# Fitting a minibinder to the aromatic loops of a flavodoxin

A tryptophan sat between a glycine and a proline in one of the target's loops, offering a broad ring to pack against and an NH group for hydrogen bonding. The target was a flavodoxin from an uncultured Dialister species, and its partner was a helical minibinder of 80 residues. All structures and binding changes described here were computed for each variant, not measured.

Target sequence: MKEKIGILYYSLSGHTKKIAEEIKAVTGGDLIPISTVKAYPADYEELVEKGQEEVEKGIMPALLDVPNLSSYTFLFAGSPTWWYTMAPAMKSFLSGGNLAGKKMAFFTTHEGWPGKGPSHMASLAKKGKALVQGEGLAVRFSGSRQVTPAEEVRSWAADVSE

Starting binder: SLIREAVEELRRLIENREAEKVREWLRKYREDFKDKEFMKELLEMLKELSGEDQDFFHEIIKNTPAGQEVLRALHAENMR

Each mutant was made from the incumbent, the best design up to that point, and compared with it.

## 1. Leu71Tyr

Leu71Tyr was predicted to favor complex formation strongly. In binder helix 5, both the leucine and the tyrosine rested against target Trp83, but an aromatic ring may have suited that flat indole better. Binder His58 and Met79 also gained packing on the target's tryptophans, although binder Lys47 and His75 lost hydrogen bonds to its backbone. This mutant became the incumbent.

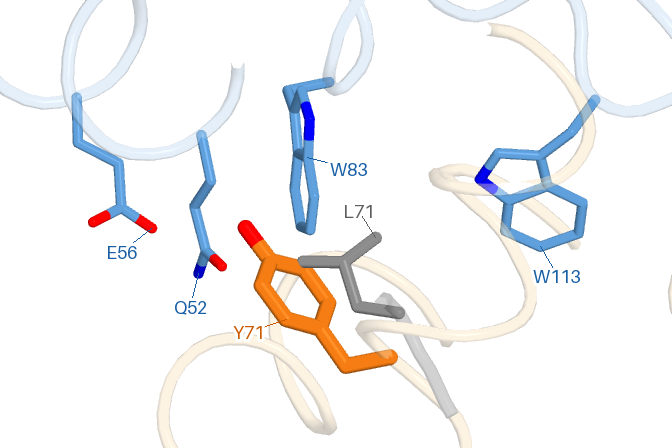
Leu71Tyr, with the old side chain in gray, the new one in orange, and target Gln52, Glu56, Trp83 and Trp113 in blue. Each close-up shows one of several predicted models, with close polar atoms joined by dashes; some don't hold up in repeat predictions, and the text doesn't count them.

## 2. His75Trp

His75Trp was modelled as highly detrimental to binding. The histidine, in helix 5, had nestled against target Trp83 and Tyr84. Tryptophan kept those partners and reached target Trp113, while binder Asn78 lost touch with target Thr81. Despite the added contact, the larger ring may have crowded this aromatic cluster. His75 stayed.

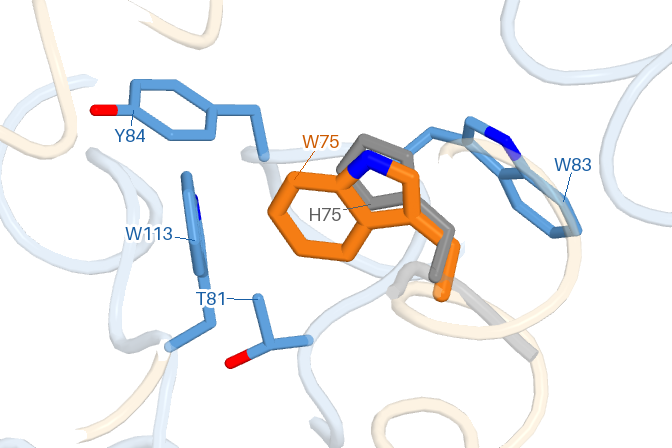
His75Trp among target Thr81, Trp83, Tyr84 and Trp113.

## 3. Gln54Trp

Given Gln54Trp, the binder was expected to bind the target worse. The glutamine in helix 4 had both leaned on target Trp113 and hydrogen-bonded to the backbone of target Gly112. Tryptophan preserved only the packing. Binder helix 3 made new contacts with Trp113, but these apparently could not replace a well-placed amide, and the substitution was dropped.

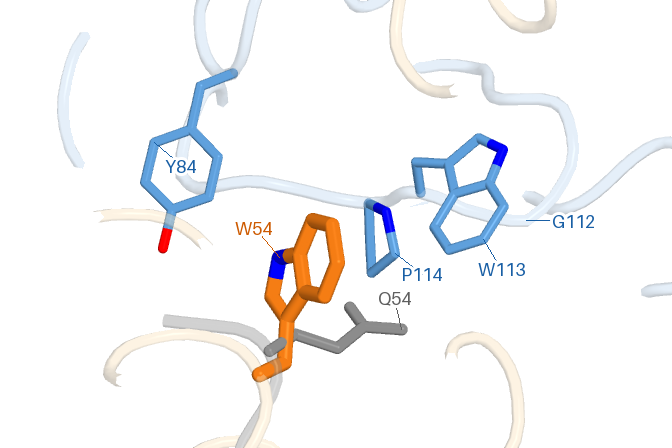
Gln54Trp beside target Tyr84, Gly112, Trp113 and Pro114.

## 4. Gly51Gln and Glu69Pro

With Gly51Gln and Glu69Pro, the predicted interaction gained strength over the incumbent. Glycine had made no stable contact from helix 4, whereas glutamine brushed target Tyr84, Pro114 and Gly115. Position 69, in helix 5, had no lasting partner before or after. Binder His58 traded packing on target Trp113 for a hydrogen bond to it. Neither substitution could be credited alone, and both were carried forward.

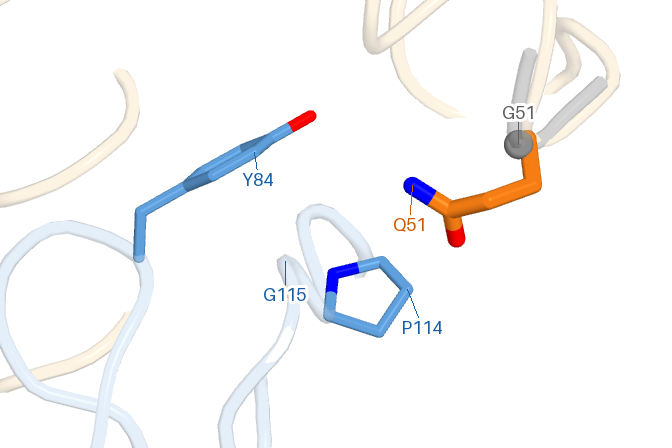
Gly51Gln near target Tyr84, Pro114 and Gly115.

## 5. Glu48Met

Glu48Met left predicted complex formation essentially unaffected. The glutamate in binder helix 3 had formed a salt bridge with target Arg140, and the uncharged methionine found nothing to hold. That bridge probably contributed little, as is common where water competes for charged groups. The incumbent was kept.

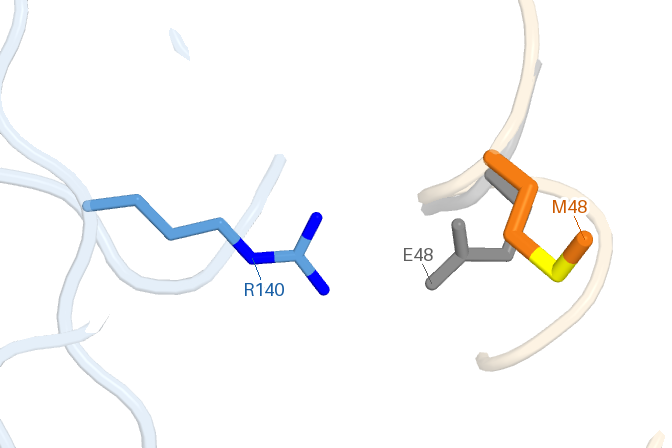
Glu48Met with target Arg140.

## 6. Leu46Tyr and Asp55Phe

Leu46Tyr with Asp55Phe was computed to be very detrimental to binding. Position 46, in helix 3, only grazed the target with either side chain. In helix 4, the aspartate's hydrogen bond to target Tyr84 gave way to phenylalanine packing on target Trp113. Binder Gln54 lost its hold on that ring, and binder Glu77 came near the like-charged target Glu111. Either substitution could have unsettled the fit, and neither was retained.

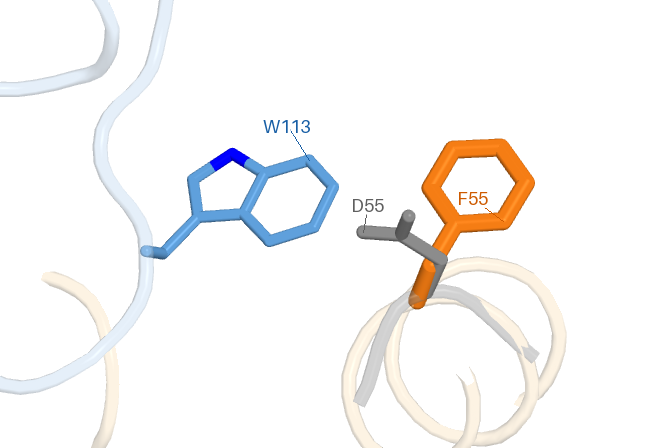
Asp55Phe beside target Trp113, with the old binder laid onto the new pose.

## 7. His58Val and Leu74Val

A binder carrying His58Val and Leu74Val was predicted to bind less well. Val58, in helix 4, touched target Tyr84 and Trp113 but could not reproduce the histidine's hydrogen bond to the latter. Val74, in helix 5, met Trp113 as leucine had. The missing bond, shorter reach or valine's modest helix propensity could each have mattered. Both substitutions were discarded.

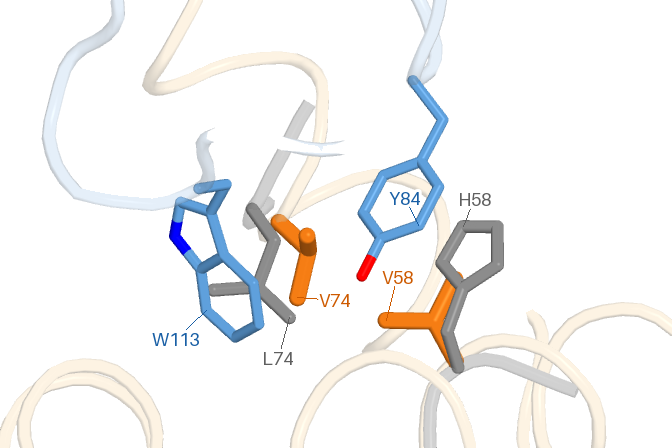
His58Val and Leu74Val with target Tyr84 and Trp113.

## 8. Leu46Ile and Arg80Phe

With Leu46Ile and Arg80Phe, the modelled interaction lost strength. Isoleucine made fuller contact with target Trp113. At the binder's C terminus, phenylalanine kept arginine's links to target Ser13 and Tyr44, adding packing on target Leu12 and Leu47 and a backbone hydrogen bond to target His15. However, hydrogen bonds from binder His58 to Trp113 and from binder Ala76 to Tyr44 disappeared, perhaps outweighing those gains. The incumbent stood.

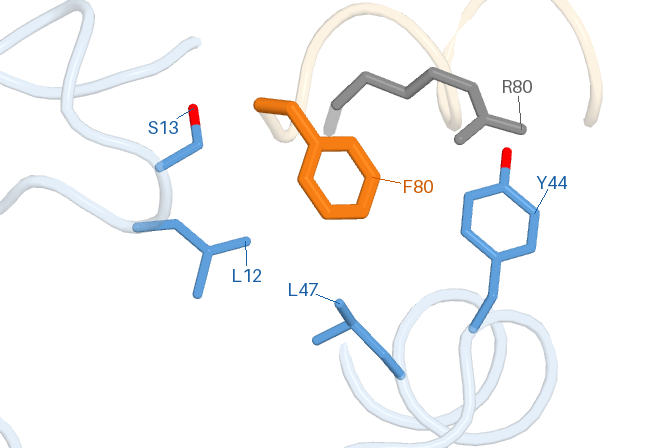
Arg80Phe among target Leu12, Ser13, Tyr44 and Leu47.

## 9. Ala76Gly

Ala76Gly was predicted to disfavor complex formation. The alanine in helix 5 had sat against target Val48 while its backbone hydrogen-bonded to target Tyr44. Glycine merely skimmed both. Removing the methyl group plausibly cost packing and loosened the helix, so alanine remained.

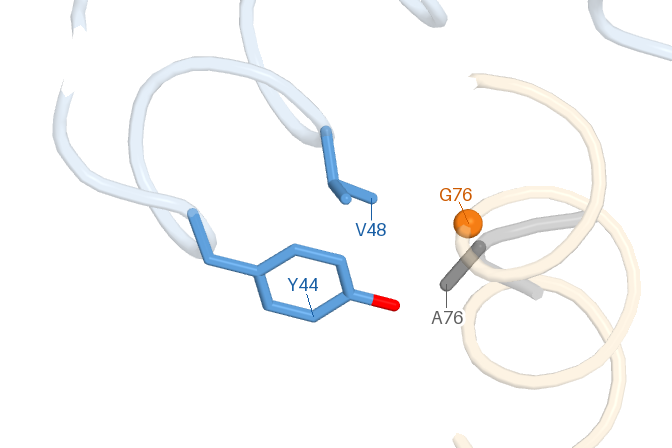
Ala76Gly facing target Tyr44 and Val48.

## 10. Ala76Lys

Ala76Lys was, relative to the incumbent, detrimental to computed binding. Lysine preserved alanine's contacts, added packing on target Tyr44 and formed a salt bridge with target Glu45. These local contacts did not explain the decline, though farther off binder His58 lost its hydrogen bond to target Trp113. The mutant was set aside.

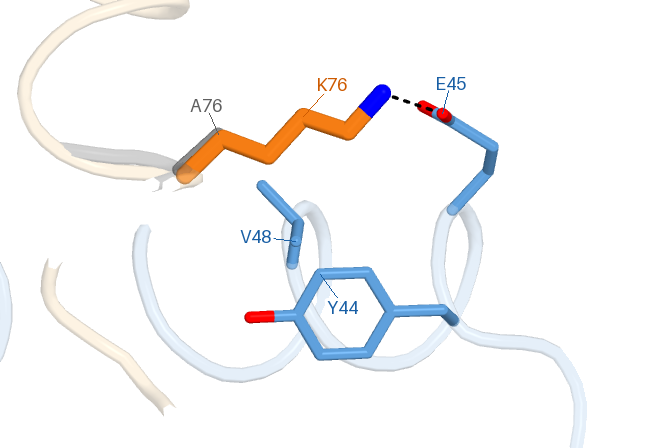
Ala76Lys with target Tyr44, Glu45 and Val48.

## 11. Arg72Lys and Leu74Tyr

Given Arg72Lys and Leu74Tyr, the binder was expected to hold the target more weakly. In helix 5, lysine stayed against target Trp83, but the salt bridge moved from target Glu45 to Glu49. Tyrosine took over leucine's contact with target Trp113, whose hydrogen bond with binder His58 vanished. This mutant could not separate the two effects, and neither substitution was kept.

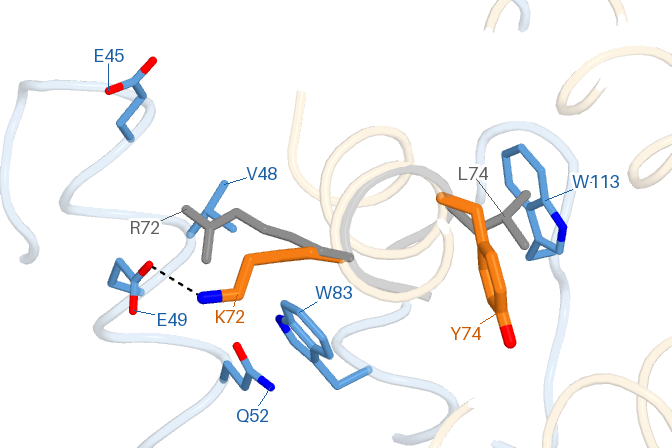
Arg72Lys and Leu74Tyr with target Glu45, Glu49, Trp83 and Trp113.

## 12. His75Phe

The His75Phe mutant's predicted interaction was far weaker than the incumbent's. Like tryptophan earlier, phenylalanine added target Trp113 to histidine's partners, target Trp83 and Tyr84. Binder His58 and Ala76 lost their hydrogen bonds to the target. The two results together suggested that this spot tolerated larger, greasier rings poorly, despite its aromatic walls. Histidine was retained.

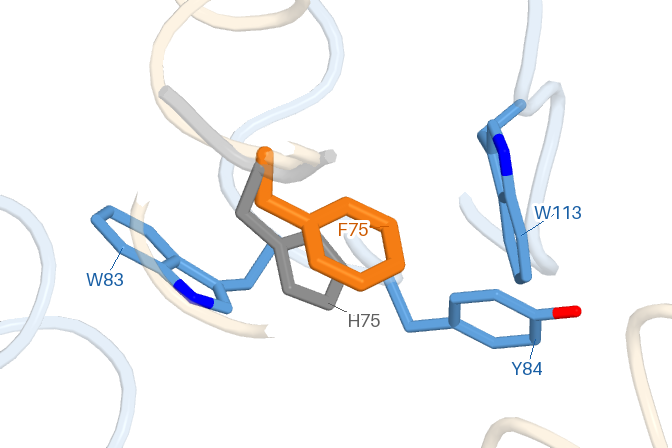
His75Phe among target Trp83, Tyr84 and Trp113.

## 13. Ala76Leu and Asn78Met

Ala76Leu with Asn78Met strongly disfavored complex formation in the prediction. Leucine kept alanine's contacts and also pressed on target Tyr44. Farther along helix 5, asparagine had fitted against target Thr81 and His110 and hydrogen-bonded to the target backbone at Glu111 and Trp113. Methionine offered only packing, on Thr81 and Trp113. Losing that polar anchor was a plausible cause, though leucine's bulk may have contributed. The incumbent was unchanged.

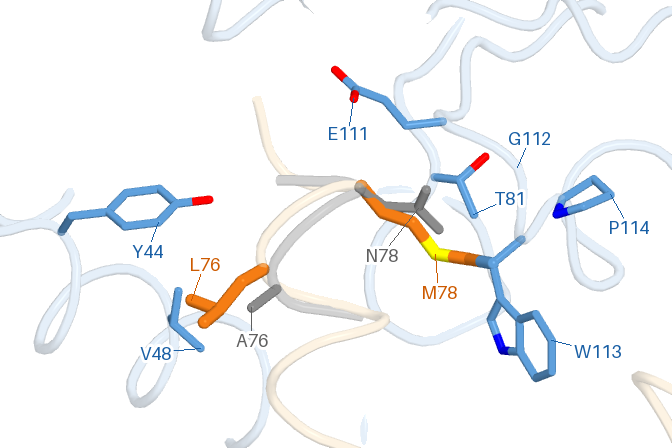
Asn78Met and Ala76Leu with target Tyr44, Val48, Thr81, Glu111 and Trp113.

## 14. Glu77Lys and Met79Ala

Glu77Lys with Met79Ala was modelled as harmful to binding. In helix 5, lysine settled against target Glu111, which the glutamate had scarcely reached. Methionine had lain across a hydrophobic patch of target Leu47, Val48, Trp82 and Trp83, where alanine managed only glancing contact. The lost packing may have outweighed any better match of charges. The pair was dropped.

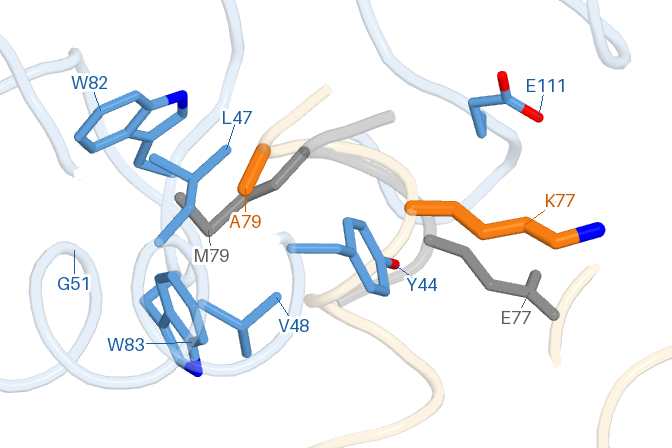
Met79Ala and Glu77Lys with target Leu47, Val48, Trp82, Trp83 and Glu111.

## 15. Leu74Tyr

With Leu74Tyr alone, the binder was predicted to bind worse. Both side chains contacted target Trp113, but with tyrosine, binder Leu46 and Lys47 also packed there and binder His58 lost its hydrogen bond to that residue. The added bulk may have disturbed the arrangement around the indole. Tyrosine was therefore unfavorable even without Arg72Lys, and leucine stayed.

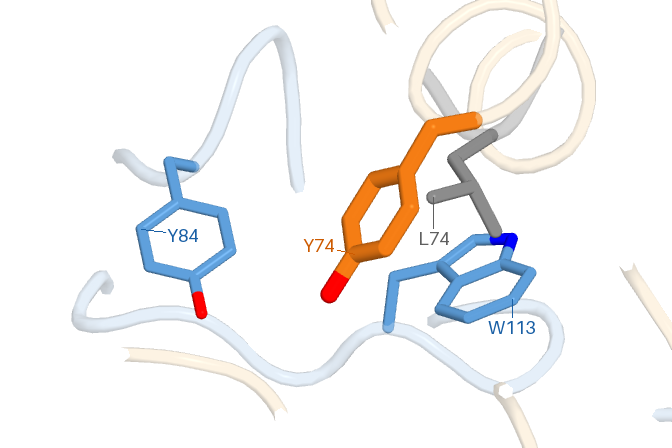
Leu74Tyr beside target Tyr84 and Trp113.

## 16. Leu46Ile and Arg80Met

With Leu46Ile and Arg80Met, the computed interaction weakened against the incumbent. Isoleucine again closed on target Trp113, while methionine kept arginine's contacts and added packing on target Leu12 and Ser13. Binder His58 and Ala76 lost the same hydrogen bonds as in mutant 8. Because both mutants carried Leu46Ile, the hydrophobic terminus could not be blamed alone. Neither substitution advanced.

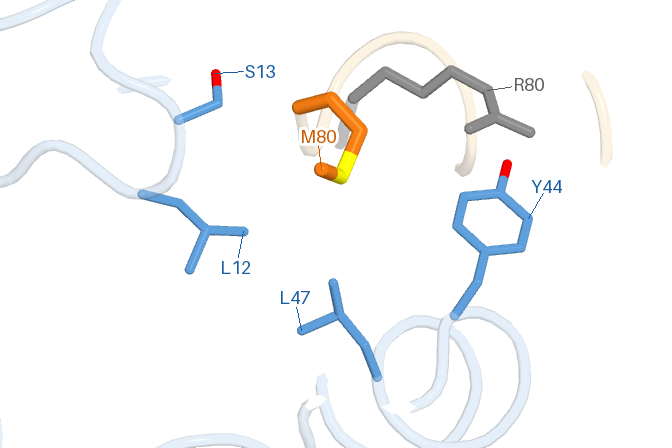
Arg80Met among target Leu12, Ser13, Tyr44 and Leu47.

## 17. Glu77Ile and Arg80Lys

Glu77Ile with Arg80Lys was expected to disfavor complex formation. Isoleucine met target Glu111 more closely than glutamate had, and lysine reproduced arginine's contacts with target Ser13 and Tyr44. Neither site offered a clear explanation, although binder His58 went from hydrogen bonding with target Trp113 to simply resting on it. The incumbent remained.

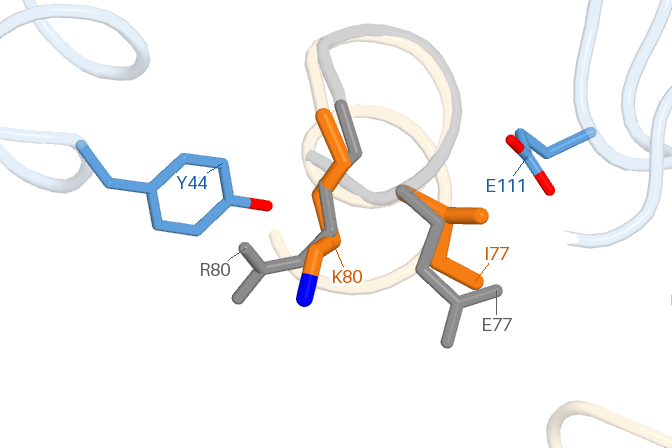
Arg80Lys and Glu77Ile with target Tyr44 and Glu111.

## 18. Gln51Phe and His75Asn

Gln51Phe with His75Asn was predicted to benefit binding. Where glutamine had made only light contact from helix 4, phenylalanine lay against target Gly115 and Lys116. Asparagine kept histidine's contact with target Trp83 and exchanged packing on target Tyr84 for a hydrogen bond to its backbone. Binder Asp55 also regained a salt bridge with Lys116 that mutant 4 had lost. Either substitution or both may have helped, and this mutant became the incumbent.

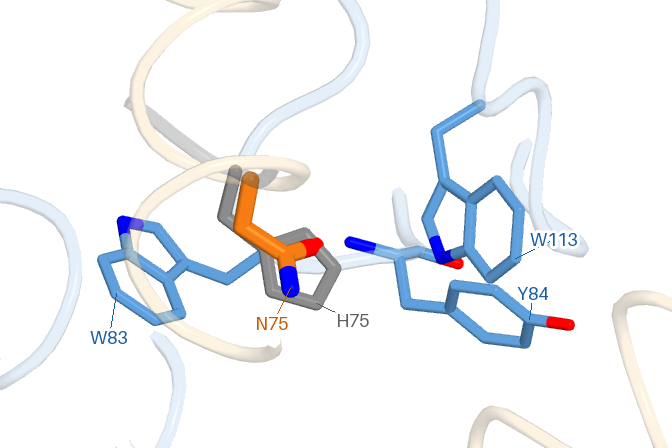
His75Asn among target Trp83, Tyr84 and Trp113.

## The resulting design

Mutant 18 was the best design overall, differing from the start by Gly51Phe, Glu69Pro, Leu71Tyr and His75Asn. It was predicted to bind far better than the starting binder, with a confidently modelled interface.

Final binder: SLIREAVEELRRLIENREAEKVREWLRKYREDFKDKEFMKELLEMLKELSFEDQDFFHEIIKNTPAGQPVYRALNAENMR

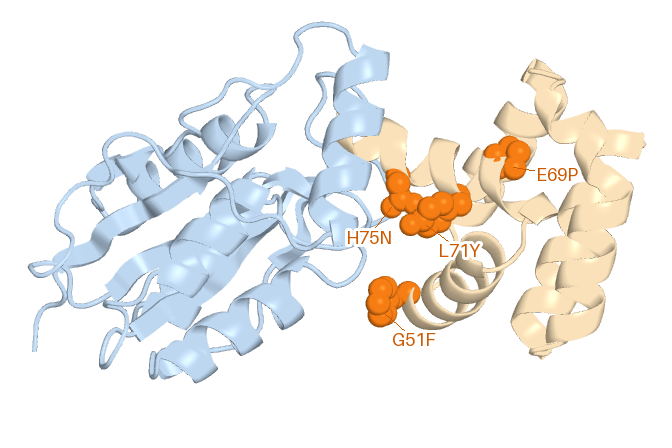
The whole final complex, with the target in pale blue, the binder in pale orange and the side chains that differ from the start as orange spheres.

## What this target wants from a binder

The predictions favored well-fitted packing around the target's tryptophans, supplied mostly by binder helices 4 and 5. Tyrosine at binder position 71 was the only substitution to bring a gain on its own, and in the final model it lay on target Trp83 and hydrogen-bonded to target Glu56. Binder Met79 covered the neighboring hydrophobic patch, while binder Leu46, Phe57 and Leu74 gathered around target Trp113. Binder Phe51 extended the packing along that loop, though its effect was never isolated.

They also favored polar side chains among those rings. Binder Gln54, Asn75 and Asn78 offered amides to the target's loop backbones, binder Asp55 engaged target Tyr84 and Lys116, and binder His58 made a hydrogen bond to target Trp113 that many poorer mutants lacked. Facing target Tyr44, Glu45 and Val48, the best design kept Arg72, Ala76 and Arg80, with alanine preferred over both glycine and lysine.

Above all, the predictions argued against phenylalanine or tryptophan at binder position 75, and less sharply against tryptophan at 54 and tyrosine at 74. Hydrophobic replacements for Asp55 or Asn78 and a shortened Met79 also looked costly, though each was tested only in a pair. Extra hydrophobic contact often failed to improve predicted binding, particularly when it came at the expense of a hydrogen bond.